The starting design is a nanobody of 114 residues, modelled against the molybdopterin synthase sulfur carrier subunit from an unclassified Candidatus Bathyarchaeota archaeon.

Target sequence: MSKIKIKLLGTLKWAAGKEQQEIEAPESINVGELLESLAVNSSRMKSILGKNIIANSRPNMIILINEVEIGLLEGLNTDLLDGDTLTLIPTAHGG

Starting nanobody: QVQLQESGGGLVQAGGSLRLSCAASGSNLSNAPMGWYRQAPGKQREFVAISGPRTIRYAGSVKGRFTISRDNAKNTVYLQMNSLEPEDTAVYYCNVFDGLTNYWGQGTQVTVSA

The predicted pose of the binder on its target:
Amino acid sequence: MSKIKIKLLGTLKWAAGKEQQEIEAPESINVGELLESLAVNSSRMKSILGKNIIANSRPNMIILINEVEIGLLEGLNTDLLDGDTLTLIPTAHGG
Amino acid sequence: QVQLQESGGGLVQAGGSLRLSCAASGSNLSNAPMGWYRQAPGKQREFVAISGPRTIRYAGSVKGRFTISRDNAKNTVYLQMNSLEPEDTAVYYCNVFDGLTNYWGQGTQVTVSA
Repeated sequence: MSKIKIKLLGTLKWAAGKEQQEIEAPESINVGELLESLAVNSSRMKSILGKNIIANSRPNMIILINEVEIGLLEGLNTDLLDGDTLTLIPTAHGG
Repeated sequence: QVQLQESGGGLVQAGGSLRLSCAASGSNLSNAPMGWYRQAPGKQREFVAISGPRTIRYAGSVKGRFTISRDNAKNTVYLQMNSLEPEDTAVYYCNVFDGLTNYWGQGTQVTVSA
């Protein structure tokens, strides 16, 4: 298990009920897989995240790993490692 | 609520094979990473294998000997364990990760005798 801090801002903060938490994620999970997983048991999360996990869709969210936007890394294929901080910032509707 | 039920554990001689199964209920899990961890007596739980929606990954110690597969229609993940060694002796736990929470089965004992 890898310990990941997740920071959820804007509409995601309200959907999750808190701004940040530490989670234990499977080893070598990537950003895309984590986003798809977040939609599994929460329809509110699925509604907010759905556009950002669909292949070839224009994302409406800024996604940072350790303060670096994933577009500067490997995008949705960027691996999450032990000690990483993942920050999700909705851009269109949550401010 | 996700519930997990492992089966298929047992006692086997070194060089033998076992197939573990884990049936999941309570949610649609087709996009959730599902996998296997194990814990030997006196050791920390360690990663064995995971089947994510996009990738399959193995611990180095089991690569080439173990194969993970899943049947999304049955919400079931499998671990085929071949060429078993005494060092593979552990309780094997099924895991599902929903992006925030890990769900664990009760575990199934695998014992490999020399």

Numbering runs sequentially along each chain, without an antibody scheme. The nanobody sits across a target strand, the loop after it and a helix. In CDR3, its Phe97 lies among the target's Ile23, Ala25, Pro26, Ile29, Leu34 and Ser37. CDR2 faces the helix's acidic Glu33 and Glu36, while framework residues meet the target's Met1 and Glu27.

All structures and outcomes here are computed, and none has been confirmed by experiment. Each design is made from, and compared with, the best so far, called the incumbent.

Q: What is the expected effect of F97Y on binding?

A: It is expected to diminish binding sharply. The binder's Phe97 occupies a largely nonpolar patch, and tyrosine adds a hydroxyl that needs both room and a hydrogen-bond partner. The patch may offer neither, though the variant yields no reliable pose to check. Phenylalanine stays.

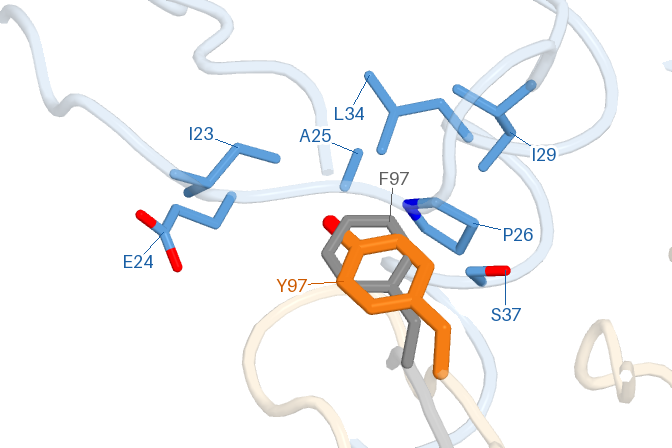
F97Y beside target Ile23, Ala25, Pro26 and Ile29, with the old side chain gray, the new one orange and target residues blue, as in all the close-ups. Each close-up shows one of several predicted models, with close polar atoms joined by dashes; the text counts only contacts that most of the models share.

Q: Does P33V leave predicted binding unchanged?

A: No, it goes up. In CDR1, the binder's Pro33 only grazes the target's Pro26, Ile29 and Ser37, whereas valine rests properly against Pro26. A small branched side chain seems to fit this nonpolar surface better. P33V is kept in the new incumbent.

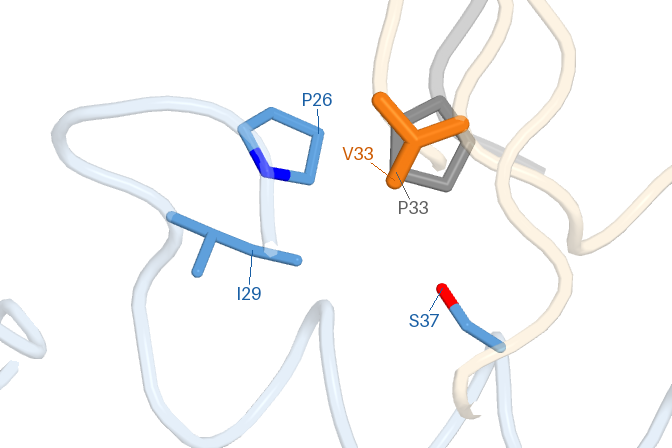
P33V with target Pro26, Ile29 and Ser37.

Q: Does R57L improve predicted binding to the target?

A: No, it makes it much worse. In the incumbent, Arg57 of CDR2 lies against the target's Ser28 and forms a salt bridge with its Glu33. The leucine variant cannot be placed with confidence. A side chain unable to hydrogen-bond is plausibly a poor match for this polar edge, and arginine stays.

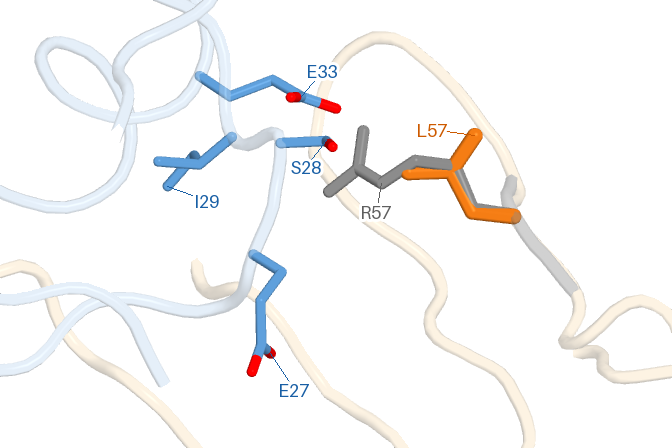
R57L laid onto the earlier design's pose, with target Glu27, Ser28, Ile29 and Glu33.

Q: Is N28D predicted to weaken the interaction?

A: No, the interaction is essentially unaffected. The binder's Asn28, in CDR1, only brushes the target's Val40, and aspartate does the same. The added charge is probably too peripheral to matter, and the incumbent stands.

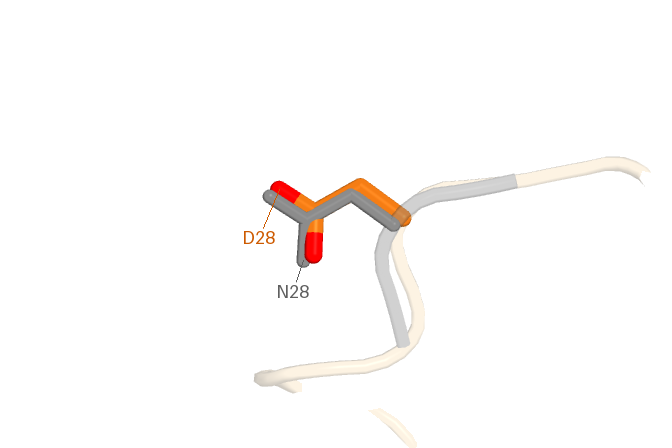
N28D, with no target residue close enough to be drawn.

Q: Any predicted binding penalty from D98N?

A: None, and no bonus either. Aspartate and asparagine at this CDR3 position both lean on the target's Val40. They are nearly the same shape, so the contact apparently does not depend on charge. Asp98 remains.

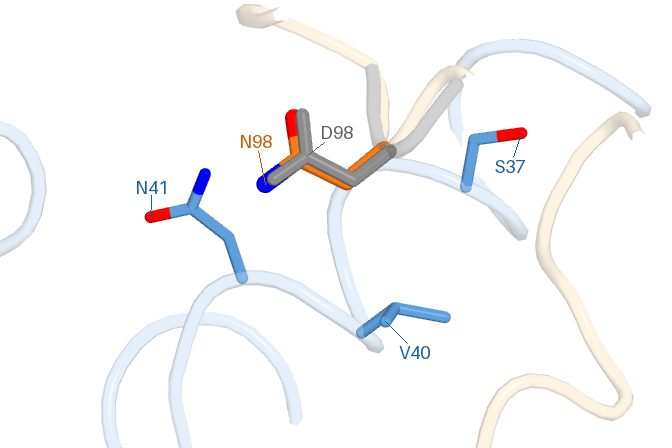
D98N with target Ser37, Val40 and Asn41.

Q: Tighter or looser predicted binding after F97Q?

A: Much looser. The incumbent's Phe97 covers the target's Ile23, Ala25, Pro26 and Ile29, and with glutamine no dependable pose emerges. Burying an amide among these residues would cost it its hydrogen bonds to water with little in return. As with tyrosine, polarity seems unwelcome here, and the change is dropped.

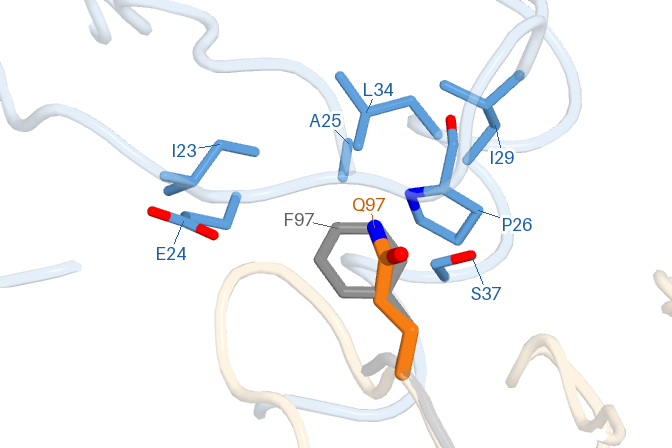
F97Q laid onto the earlier design's pose, with target Ile23, Ala25, Pro26 and Ile29.

Q: What should we expect from F97L?

A: Weaker predicted binding. Leucine gives up the ring's contacts with the target's Ile23, Ala25, Pro26 and Ile29, instead touching Ser37 and making a backbone hydrogen bond with it. The pose shifts: the binder's Val33 trades target Pro26 for Glu33, and its Tyr37 leaves target Met1 for Pro26 and the backbone of Glu27. Being nonpolar is apparently not enough without the ring's breadth, so Phe97 stays.

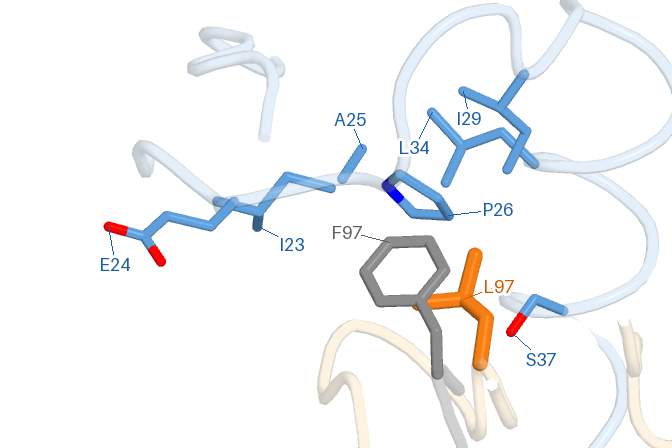
F97L with target Ile23, Ala25, Pro26, Ile29 and Ser37.

Q: Is binding predicted to stay the same with A32I?

A: No, it goes down. Ala32 in CDR1 sits lightly by the target's Ser37 and Val40. Isoleucine makes firmer contact with Val40, and the binder's Phe47 gains contact with target Glu27. Those gains do not explain the decline, and alanine is retained.

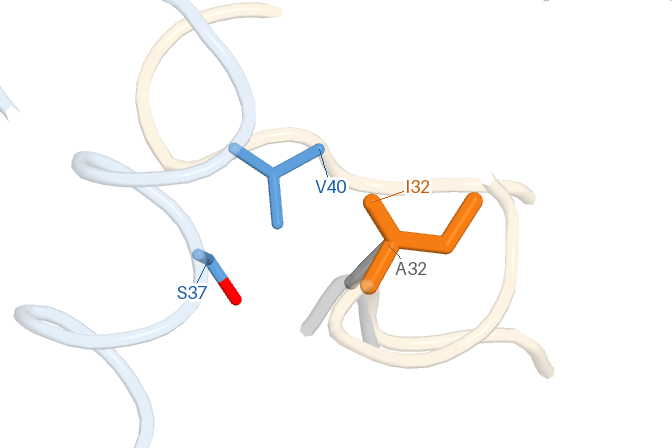
A32I with target Ser37 and Val40.

Q: Does I50K improve predicted binding?

A: No, it's roughly neutral. Ile50 in CDR2 skims the target's Pro26 and Glu27, while lysine reaches its Glu33 to form a salt bridge. Pairing charges means partly stripping them of water, which may cancel the benefit. The incumbent keeps Ile50.

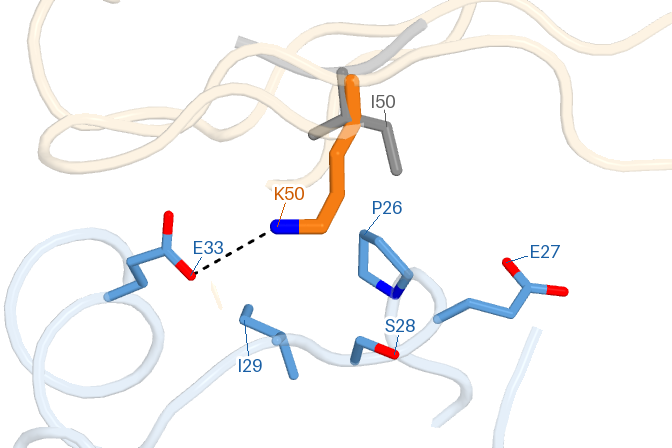
I50K with target Pro26, Glu27, Ser28 and Glu33.

Q: Does G99I weaken the modelled interaction?

A: Yes, severely. Gly99 in CDR3 lies just within reach of the target's Ile23, Leu34, Ser37 and Leu38. That nonpolar neighbourhood looks inviting, but the isoleucine variant finds no convincing pose. A bulky branched residue may crowd the helix or prevent the bend that CDR3 needs. The change is discarded.

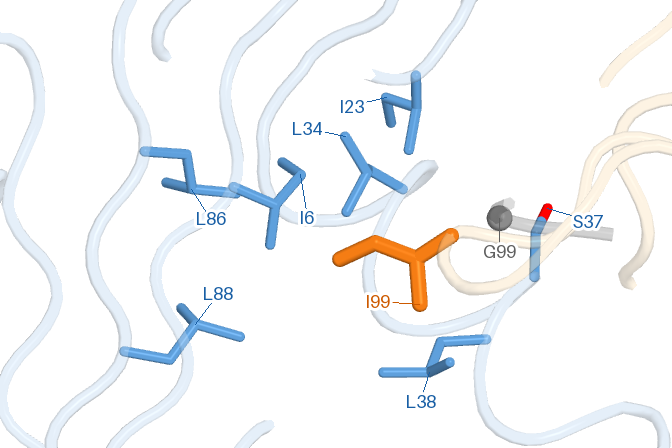
G99I with target Ile23, Leu34, Ser37 and Leu38 among the surrounding residues.

Q: Is there a predicted penalty for F97M?

A: Yes, a penalty. Methionine keeps the target's Ala25 and makes a backbone hydrogen bond with Ser37, but loses Ile23, Pro26 and Ile29. The binder's Leu100 picks up Ile23, which is not enough to compensate. Like leucine, methionine does less harm than the polar replacements yet seems unable to fill the space of a flat ring. Phe97 stays.

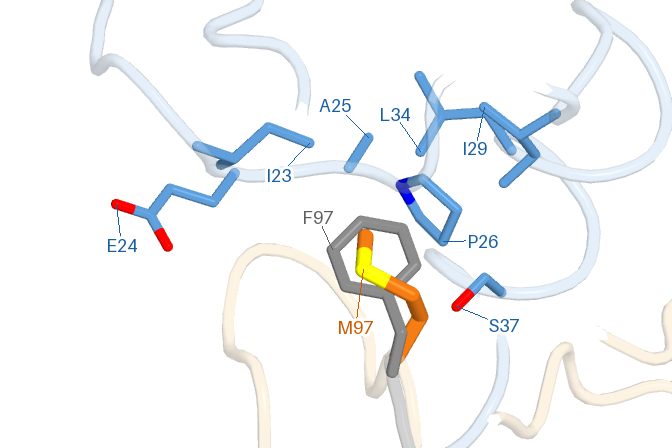
F97M with target Ile23, Ala25, Pro26, Ile29 and Ser37.

Q: Is binding modelled as tighter or looser after N95L?

A: Tighter. Asn95, at the base of CDR3, hardly reaches the target's Met1, while leucine settles against its Pro26. The binder's Val33 also gains target Ile29, and its Tyr37 gains contact with Glu27 and a hydrogen bond to that residue's backbone. Replacing an amide with hydrocarbon probably completes a nonpolar cluster around the proline. The incumbent is now P33V/N95L.

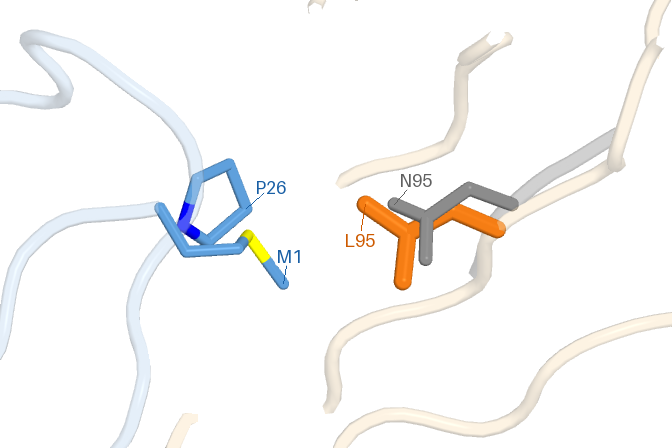
N95L with target Met1 and Pro26.

Q: What effect is T55H expected to have?

A: Essentially none on predicted binding. Thr55 in CDR2 hydrogen-bonds to the target's Glu33. Histidine lies against the same glutamate and makes a backbone hydrogen bond with it, which looks like an even trade. Threonine remains.

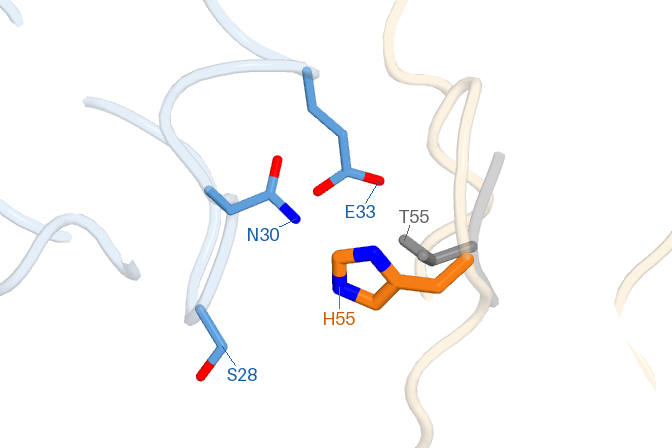
T55H with target Ser28, Asn30 and Glu33.

Q: Does R54D leave predicted binding where it was?

A: No, it falls a long way. Arg54 in CDR2 has only glancing contact with the target's Glu36, Ile54 and Ala55, yet the aspartate variant has no trustworthy pose. A likely reason is repulsion from the target's Glu33 and Glu36, since charge acts beyond touching distance. Arg54 stays.

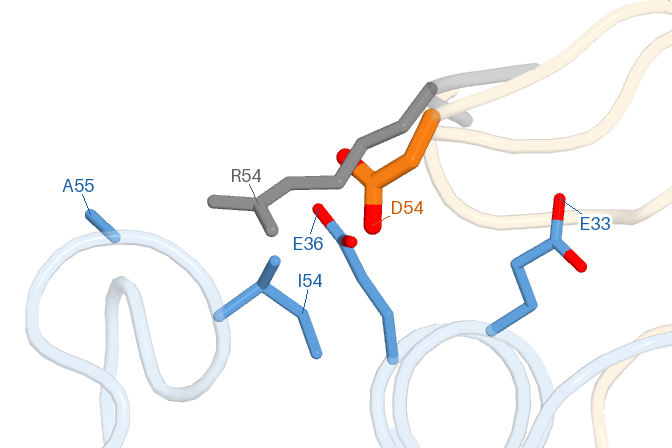
R54D laid onto the earlier design's pose, with target Glu33, Glu36, Ile54 and Ala55.

Q: Is R57N predicted to improve binding?

A: No, it comes out about even. Like arginine in the incumbent, asparagine touches the target's Ser28 and hydrogen-bonds to its backbone. The binder's Thr55 gains a backbone hydrogen bond with target Glu33, while its Asn31 loses contact with target Glu36. Set beside R57L, this suggests that position 57 needs hydrogen bonding more than positive charge. The incumbent keeps arginine.

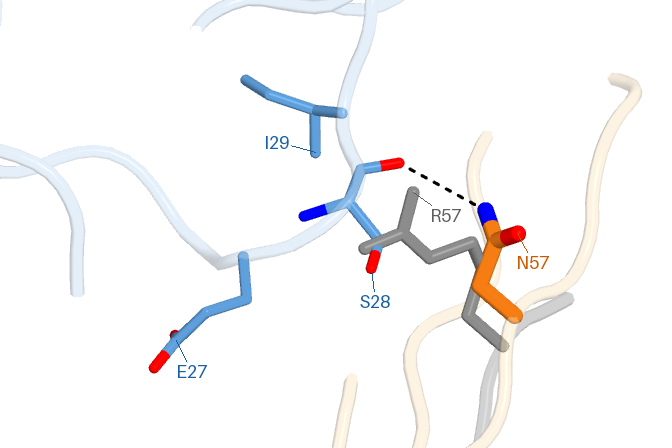
R57N with target Glu27, Ser28 and Ile29.

Q: Is G99S expected to weaken the interaction?

A: No, the predicted interaction tightens. Serine keeps glycine's backbone hydrogen bond with the target's Ser37 and adds a hydrogen bond to its Asn41. Elsewhere, the binder's Val33, Ile50 and Phe97 gain target Glu33, Ser28 and Ile23 respectively, while its Pro53 leaves Glu33 and Glu36 and its Asp98 leaves Val40. Unlike isoleucine, serine seems small enough to fit, and it offers the helix a polar partner. The incumbent becomes P33V/N95L/G99S.

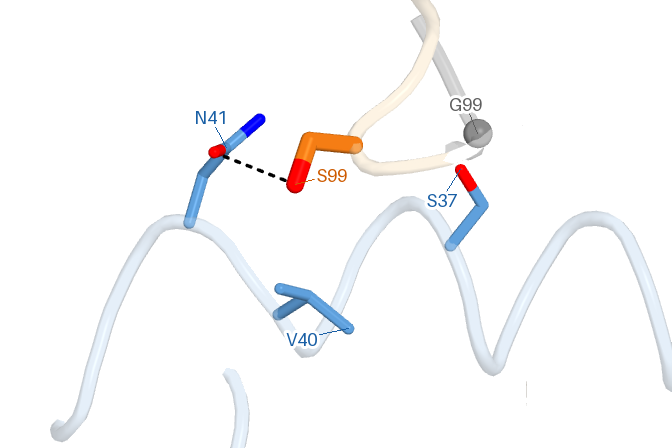
G99S with the old binder laid onto the new pose, beside target Ser37, Val40 and Asn41.

Q: Any predicted penalty from T55H in this new incumbent?

A: None, and again no bonus. This time the threonine's hydrogen bond to target Glu33 is lost, and histidine only grazes Asn30 and Glu33. That bond apparently contributes little, but with nothing gained, Thr55 remains.

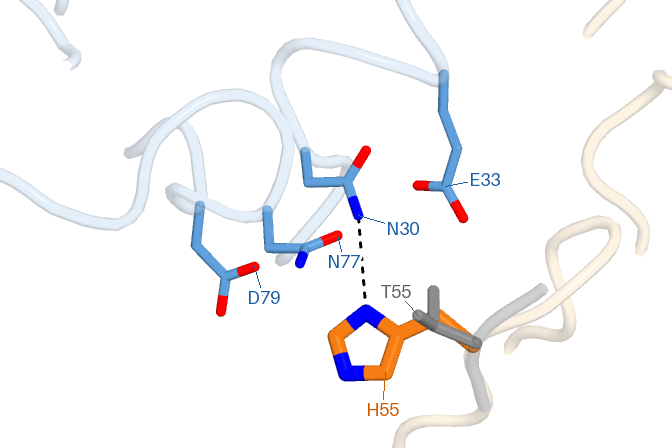
T55H with target Asn30, Glu33, Asn77 and Asp79.

Q: Tighter or looser predicted binding with L100W?

A: Looser. Leu100 in CDR3 rests on the target's Ser37 and Leu38, with a backbone hydrogen bond to Ser37. Tryptophan loses Ser37 but spreads over Ile6, Gln21, Ile23, Leu34 and Leu38, and hydrogen-bonds to the backbone of Leu34. The binder's Arg54 gains a salt bridge with target Glu36, its Ser99 now bonds to Ser37 backbone to backbone, and its Ile50 loses Ser28.

The broader contact does not account for the decline, though wedging a large ring between the target's strand and helix may carry a cost. Leucine stays.

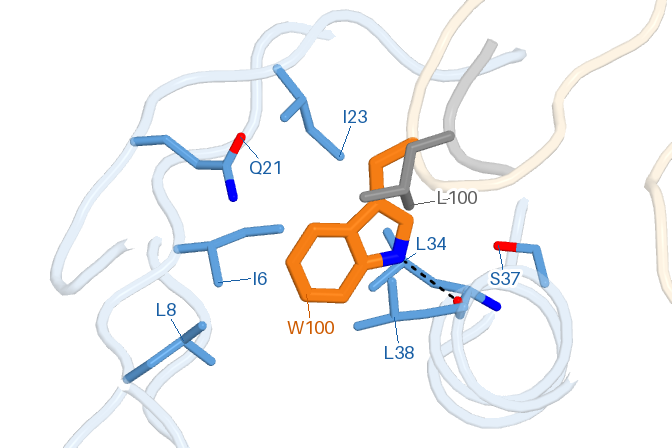
L100W with target Ile6, Gln21, Ile23, Leu34, Ser37 and Leu38.

Q: What is the expected effect of G52R?

A: Predicted binding drops steeply. Gly52 in CDR2 only just meets the target's Glu33. Arginine lies against it, forms salt bridges with Glu33 and Asp79, and hydrogen-bonds to the backbone of Ser28. Meanwhile the binder's Val33 swaps target Ile29 for Pro26, its Ile50 loses Ser28, and its Thr55 loses the hydrogen bond to Glu33. The long side chain may disturb its neighbours' fit, although the contacts alone hardly explain so large a fall. Glycine stays.

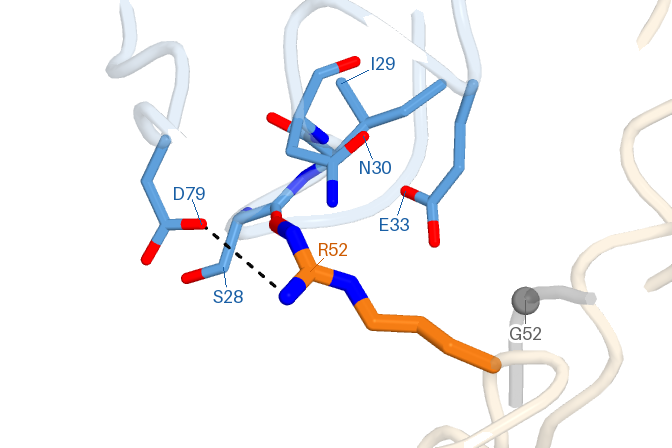
G52R with target Ser28, Asn30, Glu33 and Asp79.

The best design overall is P33V/N95L/G99S. It is predicted to bind far better than the start, and its interface is modelled with moderate confidence.

Final nanobody: QVQLQESGGGLVQAGGSLRLSCAASGSNLSNAVMGWYRQAPGKQREFVAISGPRTIRYAGSVKGRFTISRDNAKNTVYLQMNSLEPEDTAVYYCLVFDSLTNYWGQGTQVTVSA

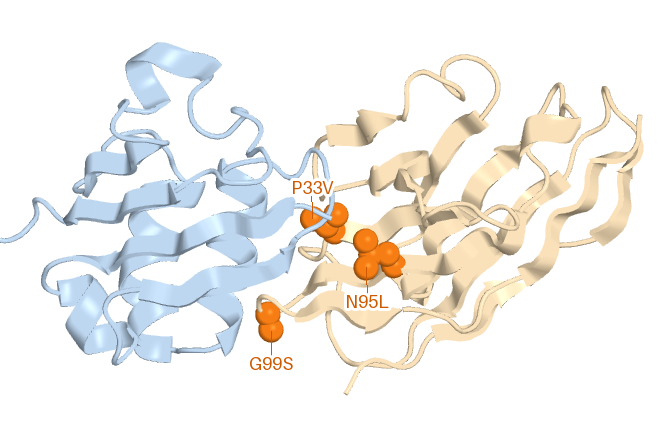
The whole final complex, with the target pale blue, the binder pale orange and the side chains that differ from the start as orange spheres.

So what does this target want from a binder? The predictions favor a nonpolar centre built on Phe97, whose ring spans the target's Ile23, Ala25, Pro26, Ile29, Leu34 and Ser37 and outperforms every replacement tried. Beside it, they favor modest aliphatic side chains: the binder's Val33 against target Ile29, and its Leu95 against Pro26. Along the target's helix, they favor a small hydrogen-bonding residue at binder position 99, with serine reaching Asn41, and leucine at 100 against Leu38.

At the rim, the predictions favor a hydrogen-bonding side chain, arginine or asparagine, at binder position 57 by the target's Ser28. Framework residues Tyr37, Phe47 and Trp104 cover the target's Met1 and Glu27, though they are never varied. Binder positions 28, 50, 55 and 98 tolerate the changes tried.

The predictions argue against polar groups at binder position 97, leucine at 57, and a negative charge at 54 near the target's glutamates. They also disfavor bulky replacements at 32, 52, 99 and 100, even where these add contacts or salt bridges. The predicted gains come from modestly sized side chains that fit the surface already within reach.